A tyrosine stands at one edge of the site considered here, a largely helical surface where hydrophobic side chains lie among glutamates and glutamines. The target is an Hpt domain-containing protein from Alphaproteobacteria, possibly a single domain of it, and the binder is a helical minibinder of 70 residues. All structures and effects on binding are computed, and none has been checked by experiment.

Target sequence: MFANQSAAKVDYRKTSVSPIEEYSNSHCADAIDFEHLERYTMGNTELEQEILQLFCEQCDTYVSSLKDSLENPEGWKQATHALKGSSRGVGAWRIAAETQAAELMVGDALYTDRISSIHAIAYAVDEVNKFVKTKYQL

Starting binder: SSEERKIRILRELIKRIKELLKEPPSPERKEKVKELRKEFEENGFTEIFTEIFLPELDFKEQVAEEKKSQ

In silico complex, binder last:
């Protein structure tokens, strides 16, 4: 049973999570941190849409590269580093967190962890894709 | 207005980012990236370029560098 990755593993490092901690995390639950992104876009909706659509298109390339790099440490490091950077740039913090964790998963012993990490990254990317489609009625 | 002109300039620069992301890596592309960086900087958009677009542009170059070492 492998359904534990996203829904069941929220806050796993805080196994005795109080309602206060869950409440605090809900402030950063948005797929895109617009307070961060607006620093660059001057609040212009068309700019935000263009930047986020381009980001979503590039995420497909990153996920594909990760899948092709399961046994290629250099390719894995390059794809995780790039996705982490661009996701931080647009304020996609869940993608950034998943790729930061994935960036550490190098070496033969961590092959299965890399597979799980790709699923977690793809799930976070899907959240952003759905958010962007809904926000801009695409 | 001044803000409206900045928005138009930035959108034009983003179109050039999109074009470069589609180009295969080459010395000519690398020079275009350097020139585009200067244009972002000259128009006051340094952080947008370095934080949002540079990681993806660099990724294409790094993949090409890895393939040459094979």
């Amino acid at each position: 049973m492998f359904a534990n990755q996203s829904a069941a593993k929220v806050d796993y490092r805080k196994t005795s999570v109080s309602p206060i901690e869950e409440y605090s995390n809900s402030h950063c639950a948005d797929a895109i941190d617009f307070e961060h992104l607006e620093r660059y876009t001057m609040g212009n909706t068309e700019l935000e849409q263009e930047i986020l659509q381009l980001f979503c298109e590039q995420c497909d390339t990153y996920v594909s590269s990760l899948k092709d790099s399961l046994e290629n440490p250099e390719g894995w490091k390059q794809a995780t580093h790039a996705l982490k950077g661009s996701s931080r740039g647009v304020g996609a913090w869940r993608i950034a967190a998943e790729t930061q964790a994935a960036e550490l998963m190098v070496g033969d012993a961590l092959y299965t962890d890399r597979i799980s990490s790709i699923h977690a990254i793809a799930y976070a990317v899907d959240e952003v894709n759905k958010f962007v489609k809904t926000k801009y009625q695409l | 207005s001044s803000e409206e002109r900045k928005i138009r300039i930035l959108r034009e620069l983003i179109k050039r980012i999109k074009e470069l992301l589609k180009e295969p890596p080459s010395p000519e592309r690398k020079e275009k990236v350097k020139e585009l960086r200067k244009e972002f900087e000259e128009n006051g958009f340094t952080e947008i370029f370095t934080e949002i677009f540079l990681p993806e542009l660099d990724f294409k170059e790094q993949v090409a560098e890895e393939k040459k070492s094979q």

In the starting model, the binder's first helix runs along target M42, L47, I51 and L54. Its third helix reaches from that tyrosine, target Y40, past G89 and A82 to N72. Each mutant carries replacements in the binder and is compared with the running best, initially the starting design.

## Mutant 1: R11, E47, P55

Relative to the running best, R11->N/E47->I/P55->Q is predicted to make a far poorer binder. Binder R11 lies against target E46 and L47 and forms salt bridges with E46 and E50, whereas the short, neutral asparagine only grazes L47. Binder I47 keeps the contact with target Y40, and Q55 adds target A82 to G85. Lost charge pairing may contribute, but the replacements cannot be separated.

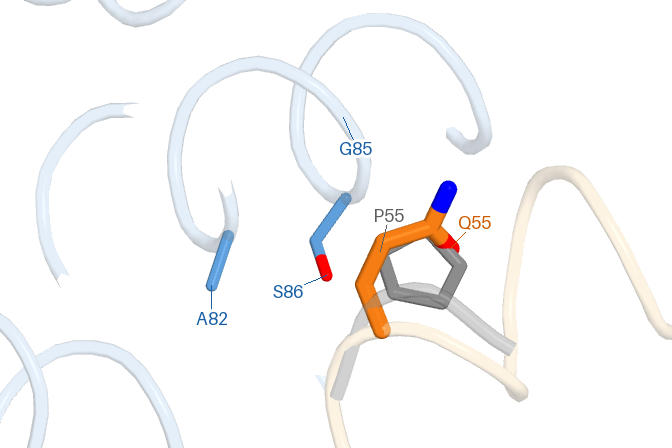
P55->Q near target A82, G85 and S86, with the old side chain gray, the new one orange and target residues blue. Each close-up shows one of several predicted models, with close polar atoms joined by dashes; the description keeps to bonds found in a majority of the models.

## Mutant 2: F45, E56

For F45->L/E56->M, the computed verdict is an improved binder. Binder E56 touches only target Q58, while methionine also reaches L54 and F55. A flexible, nonpolar chain plausibly suits this hydrophobic patch better than a carboxylate. Position 45 loses a marginal contact with target M42, and its share in the gain is unknown. Both replacements enter the running best.

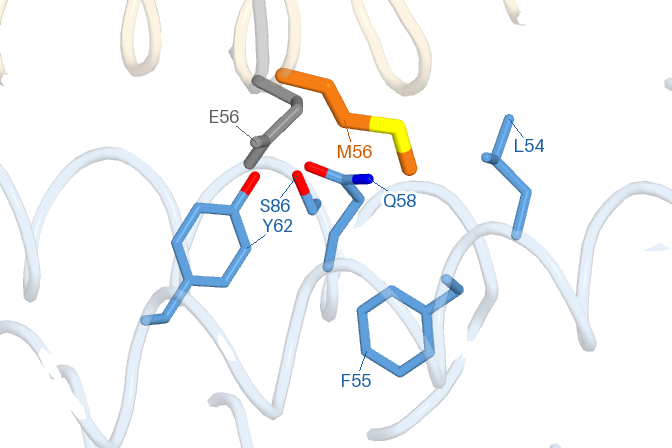
E56->M with target L54, F55 and Q58.

## Mutant 3: I7, R11, P55

With I7->V/R11->E/P55->F, predicted binding appears unaffected. Binder V7 still meets target M42, N44 and L47. Binder E11 retains target L47 but loses both salt bridges, while F55 settles against target H81, G85 and S86, where proline makes at most light contact. Either the salt bridges are dispensable or the new packing offsets their loss. The running best stands.

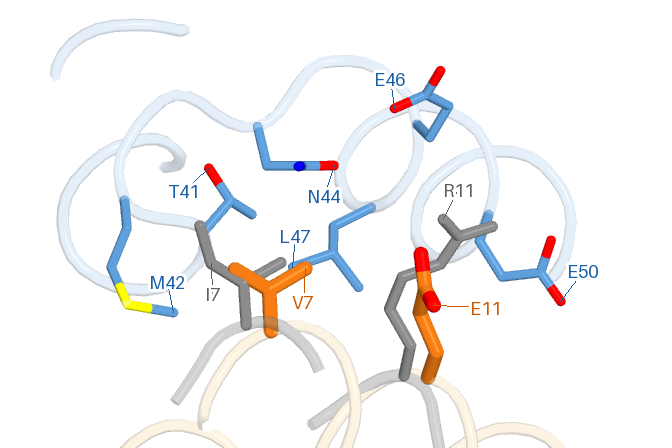
I7->V/R11->E with target M42, N44, E46, L47 and E50.

## Mutant 4: R16, E66

R16->K/E66->A is expected to give an equivalent binder and is not adopted. Binder position 16 has no lasting target contact with either side chain. Alanine at 66 gives up the hydrogen bond to target N72, which suggests that this peripheral bond is worth little, as is common where water competes for polar groups.

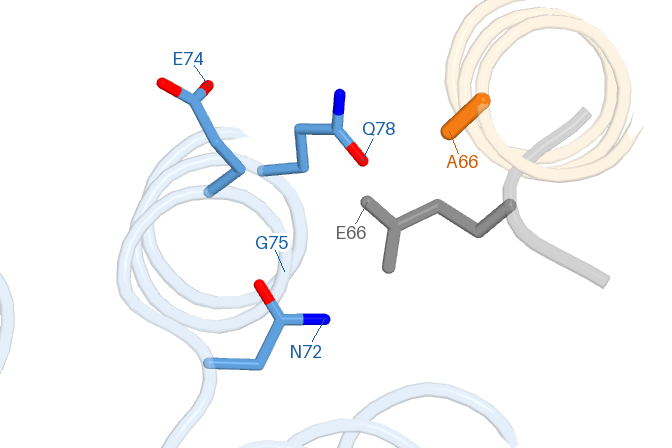
E66->A beside target N72, E74, G75 and Q78.

## Mutant 5: I14, P27, F49

The modelled verdict on I14->V/P27->E/F49->L is an improved binder. Binder position 14 shifts its contact from target I51 to E50, while 27 and 49 stay clear of the target. Elsewhere, binder K18 gains a salt bridge to target E57, binder F53 reaches target I51, and binder P55 meets target S86. Binder R11 loses its bridge to target E46, and binder L21 leaves target L54. The helices may be seated slightly differently, though no single replacement can be credited. All three are carried forward.

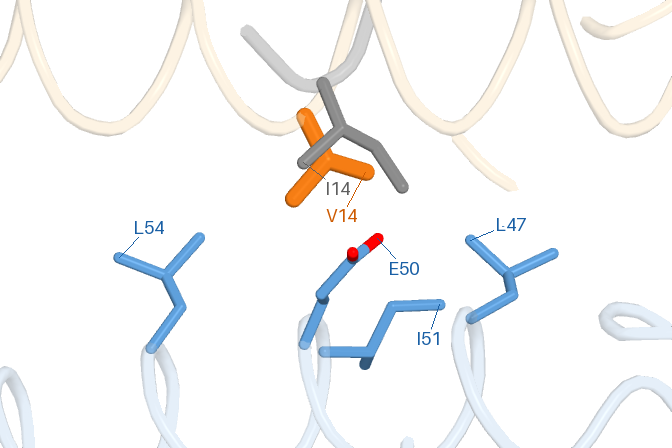
I14->V among target L47, E50, I51 and L54.

## Mutant 6: V14, I48

In the presence of V14->T/I48->A, modelled binding appears unchanged. Threonine, similar in shape to valine, keeps target E50 and adds I51. Binder A48 still touches target Y40, although binder I52 loses target V90. Small side chains seem adequate at both positions, but neither is adopted.

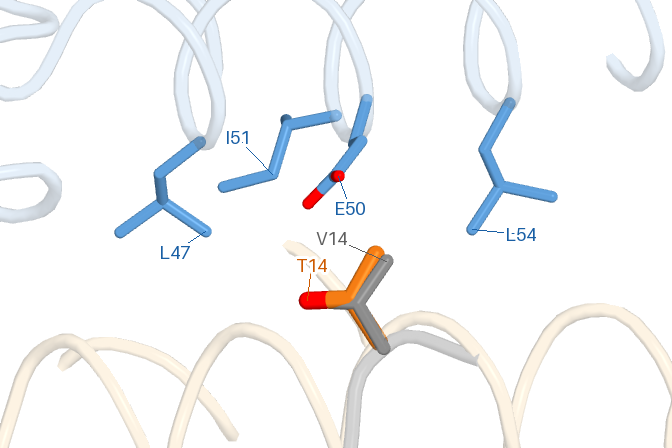
V14->T beside target E50 and I51.

## Mutant 7: I17, K32, E51

Against the running best, I17->V/K32->R/E51->D makes an equivalent binder by prediction and is set aside. Binder position 17 only brushes target L54 in either form, and 32 is away from the interface. Binder D51 adds a hydrogen bond to the existing contact with target Y40, but binder E47 loses touch with that tyrosine.

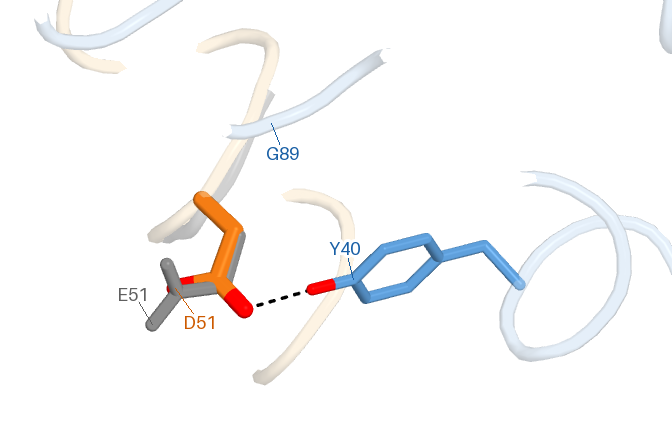
E51->D with target Y40 and G89.

## Mutant 8: E3, I48

For E3->K/I48->G, the predicted verdict is an impaired binder, and the running best stays. Binder K3 keeps the contact with target M42 and adds a hydrogen bond to its backbone. Binder G48 all but loses target Y40. Glycine offers no side chain to the ring and tends to loosen helices, so it is a plausible, though unisolated, cause.

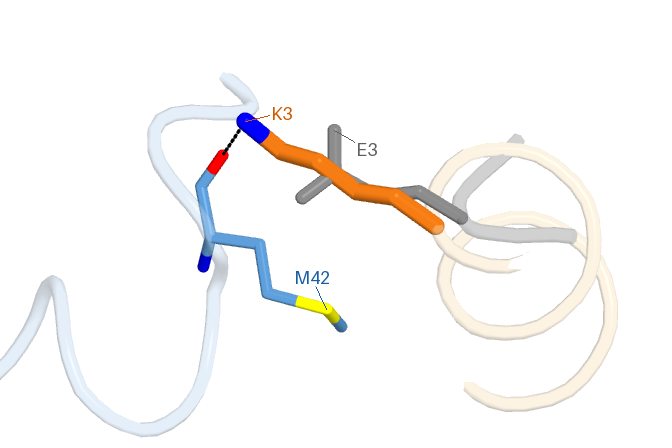
E3->K beside target M42.

## Mutant 9: E51, K68

With E51->D/K68->A, computed binding appears unaffected, and neither replacement is kept. Binder D51 again adds a hydrogen bond to target Y40, and position 68 has no stable target contact before or after. The tyrosine seems equally well served by either acidic side chain.

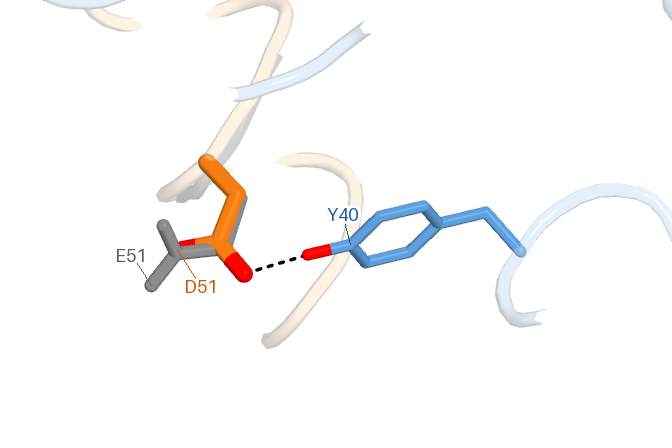
E51->D beside target Y40.

## Mutant 10: I52, Q62

I52->A/Q62->R is predicted to make a poorer binder and is discarded. Binder I52 fits against target I51, G89 and V90, of which alanine retains only G89. Binder R62 meets target Q78 as glutamine does. An underfilled hydrophobic hollow is a reasonable inference, and new polar contacts, including binder R11 with target E46, do not make up the difference.

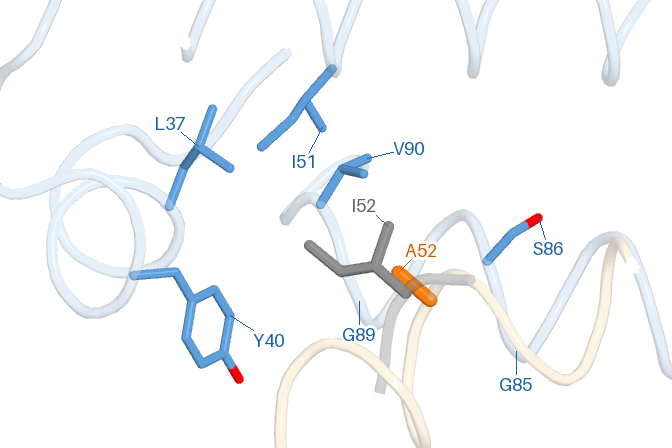
I52->A facing target I51, G89 and V90.

## Mutant 11: V14, I48, E66

The computed verdict on V14->W/I48->V/E66->Y is a severely impaired binder, which is not retained. Binder W14 hydrogen-bonds to target E50 and spreads onto I51 and L54. Meanwhile binder R11 loses target L47 and trades E50 for E46, and binder K18 loses target L54, so the bulky ring may be displacing its neighbours. Binder V48 stays on target Y40, and Y66 exchanges the hydrogen bond to target N72 for packing against N72 and G75.

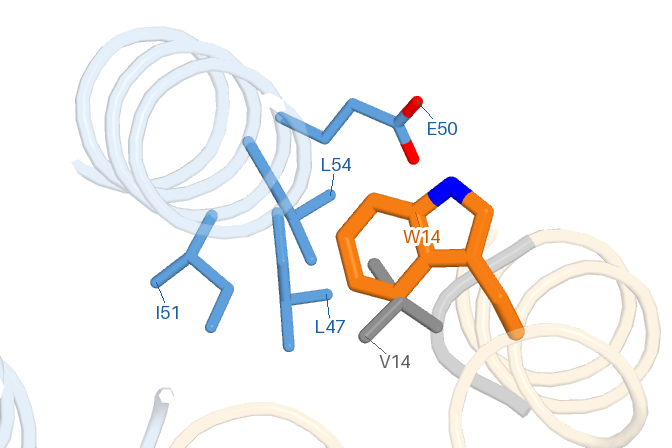
V14->W among target L47, E50, I51 and L54.

## Mutant 12: R11, F53, F59

Under R11->G/F53->L/F59->L, predicted binding appears greatly diminished, and the running best holds. Binder G11 loses target E46 and the salt bridge to E50, barely reaching L47. Binder F53 covers target I51 and L54, and binder F59 lies among target Y62, Q78, A79 and A82, but neither leucine holds a contact. Leucine may lack the reach and flat face these surfaces need, although the three losses cannot be weighed separately.

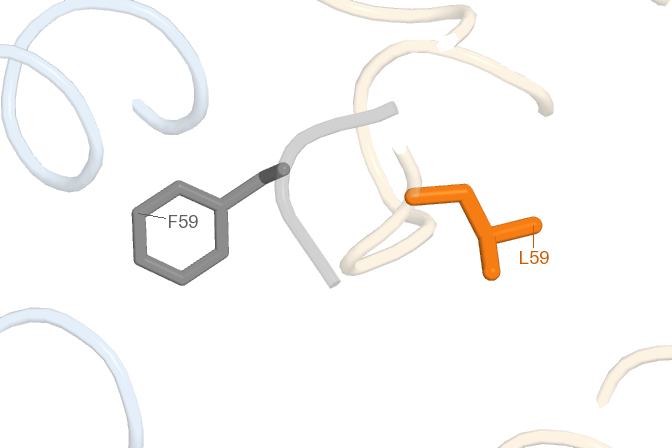
F59->L, with the old binder laid onto the new pose and no target residue close enough to be drawn.

## Mutant 13: E3, M56

Compared with the running best, E3->L/M56->F is expected to make a poorer binder and is dropped. Binder L3 keeps target M42. Binder F56 retains methionine's contacts with target L54, F55, Q58 and S86 and adds Y62. The contacts do not explain the decline, though a rigid ring may fit less comfortably than a flexible chain.

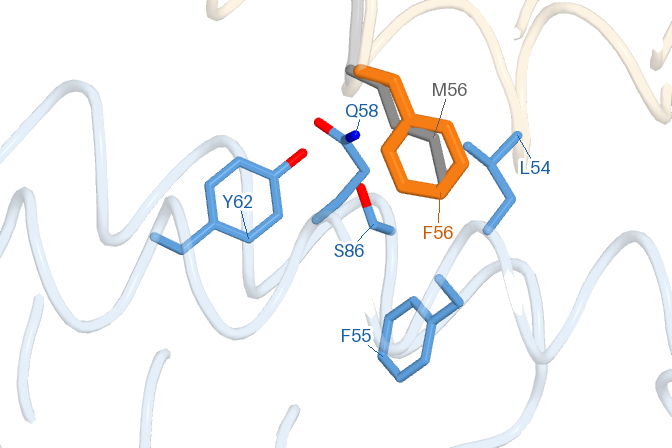
M56->F among target L54, F55, Q58, Y62 and S86.

## Mutant 14: E3, E39, E51

For E3->K/E39->Q/E51->D, the modelled verdict is an equivalent binder, leaving the running best in place. Binder K3 adds its hydrogen bond to the backbone of target M42, and D51 its bond to target Y40, which binder E47 no longer touches. Position 39 remains off the interface. Extra hydrogen bonds at this edge again bring no evident gain.

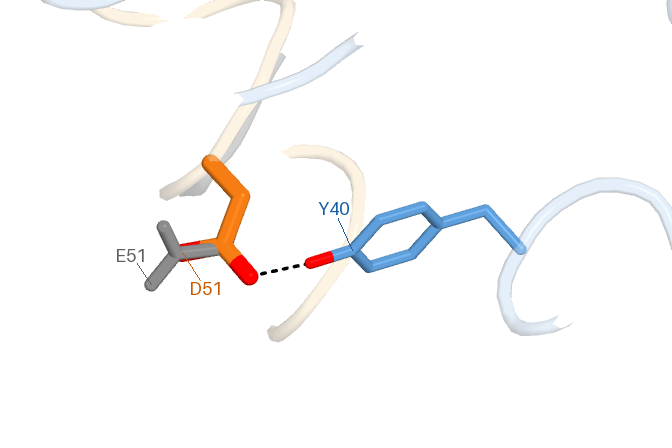
E51->D next to target Y40.

## Mutant 15: E3, K15, P24

With E3->K/K15->R/P24->E, predicted binding appears unchanged, and nothing is carried forward. Binder K3 again bonds to the backbone of target M42, while positions 15 and 24 stay out of contact. Binder K18 loses its salt bridge to target E57 without evident cost. Lysine at 3 thus seems tolerated, which strengthens the suspicion of glycine in mutant 8.

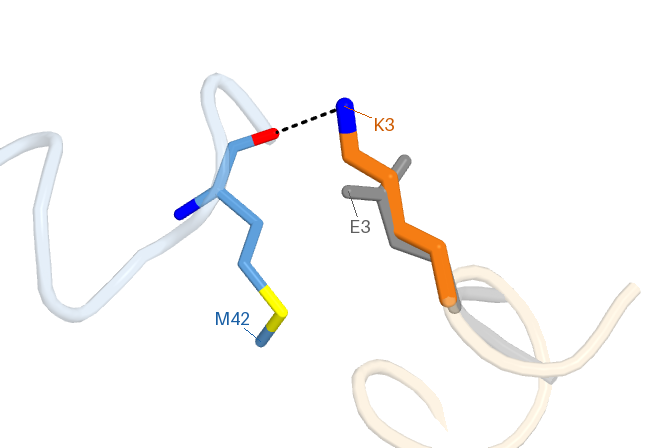
E3->K next to target M42.

## Mutant 16: I7, E47, I52

I7->T/E47->I/I52->D is predicted to make a far poorer binder and is discarded. No reliable bound arrangement emerges, so new contacts cannot be described. In the running best, binder I7 meets target M42 and N44, binder E47 meets target Y40, and binder I52 meets target I51, G89 and V90. Burying a carboxylate in that last, nonpolar hollow would be costly, but the other replacements may also contribute.

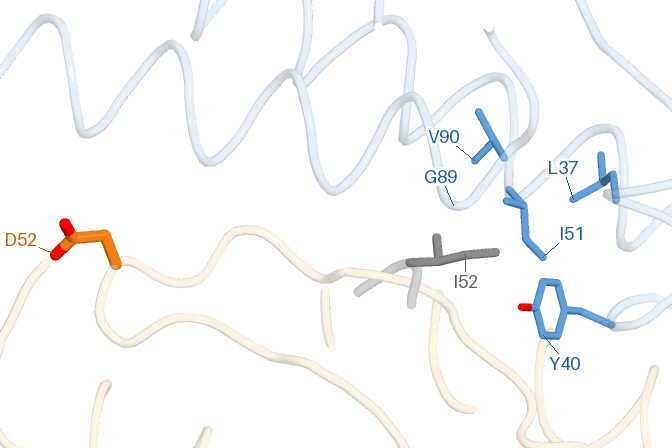
I52->D laid onto the earlier design's pose, with target Y40, I51, G89 and V90.

## Mutant 17: M56, E66

The predicted verdict on M56->R/E66->K is a severely impaired binder, so the running best stands. Binder R56 keeps target L54, Q58 and S86 and hydrogen-bonds to the L54 backbone, but loses F55. Binder K66 gives up target N72 and only skims E74 and Q78. Since alanine at 66 is tolerated, a charge in the hydrophobic patch at 56 is the likelier problem, though lysine is not ruled out.

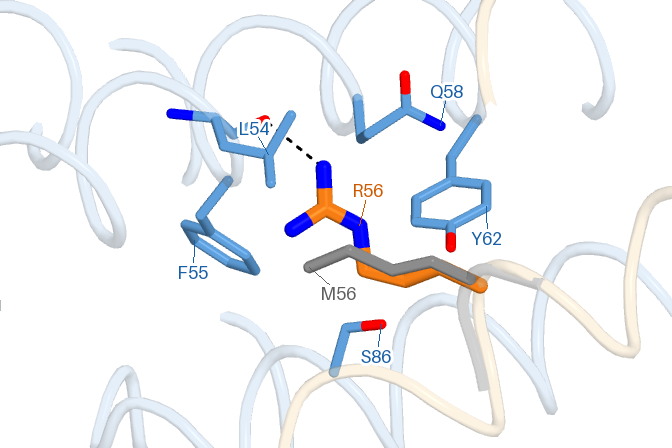
M56->R with target L54, F55, Q58 and S86.

## Mutant 18: I52, F59, E66

In the presence of I52->M/F59->I/E66->A, computed binding appears greatly diminished, and the mutant is not kept. Binder M52 preserves isoleucine's contacts and adds a backbone hydrogen bond to target S86. Binder I59 holds target Y62 and A82 but loses Q78 and A79, and A66 releases target N72. As in mutant 12, removing the ring at 59 accompanies a large decline, although methionine at 52 may share responsibility.

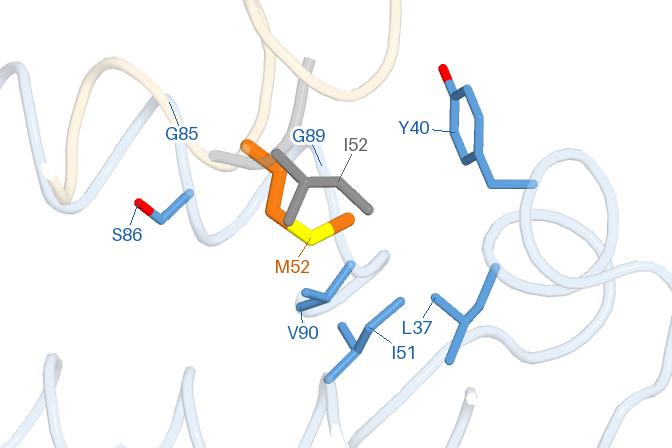
I52->M with target I51, S86, G89 and V90.

## The design and its site

The best design overall is mutant 5, which carries I14->V/P27->E/F45->L/F49->L/E56->M. It is predicted to bind far better than the starting design, with a confidently modelled interface.

Final binder: SSEERKIRILRELVKRIKELLKEPPSEERKEKVKELRKEFEENGLTEILTEIFLPMLDFKEQVAEEKKSQ

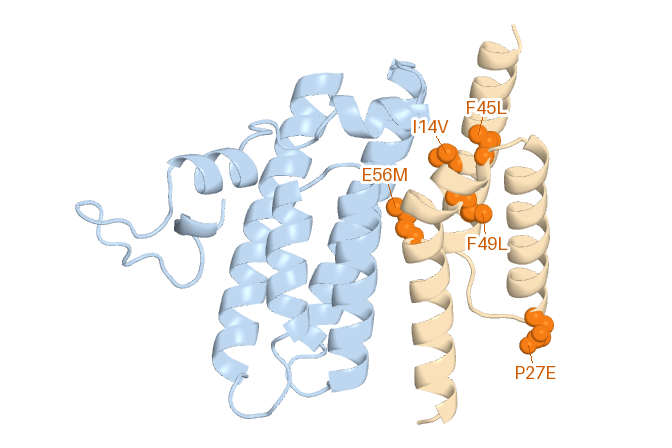
The whole final complex, with the target pale blue, the binder pale orange and side chains that differ from the start as orange spheres.

Because every mutant combines replacements, preferences at single positions remain inferences. The predictions favor a nonpolar core on the binder's third helix: isoleucine at 52 against target I51, G89 and V90; phenylalanine at 53 over target I51 and L54; flexible methionine at 56 against target L54, F55, Q58 and S86; and phenylalanine at 59 among target Y62, Q78, A79 and A82.

On the first helix, they favor a small side chain at 14, valine or threonine, with binder I7 on target M42 and L10 on target L47. Arginine at 11 suits target E50, although glutamate is tolerated in one combination. Target Y40 is adequately served by binder E47, isoleucine or alanine at 48, and either acid at 51.

The predictions argue against charge at 52 or 56, alanine at 52, a ring at 14 or 56, glycine at 11 or 48, and loss of the phenylalanines at 53 and 59. Hydrogen bonds at the rim, from binder positions 3, 51 and 66, appear to matter less than a well-fitted hydrophobic centre.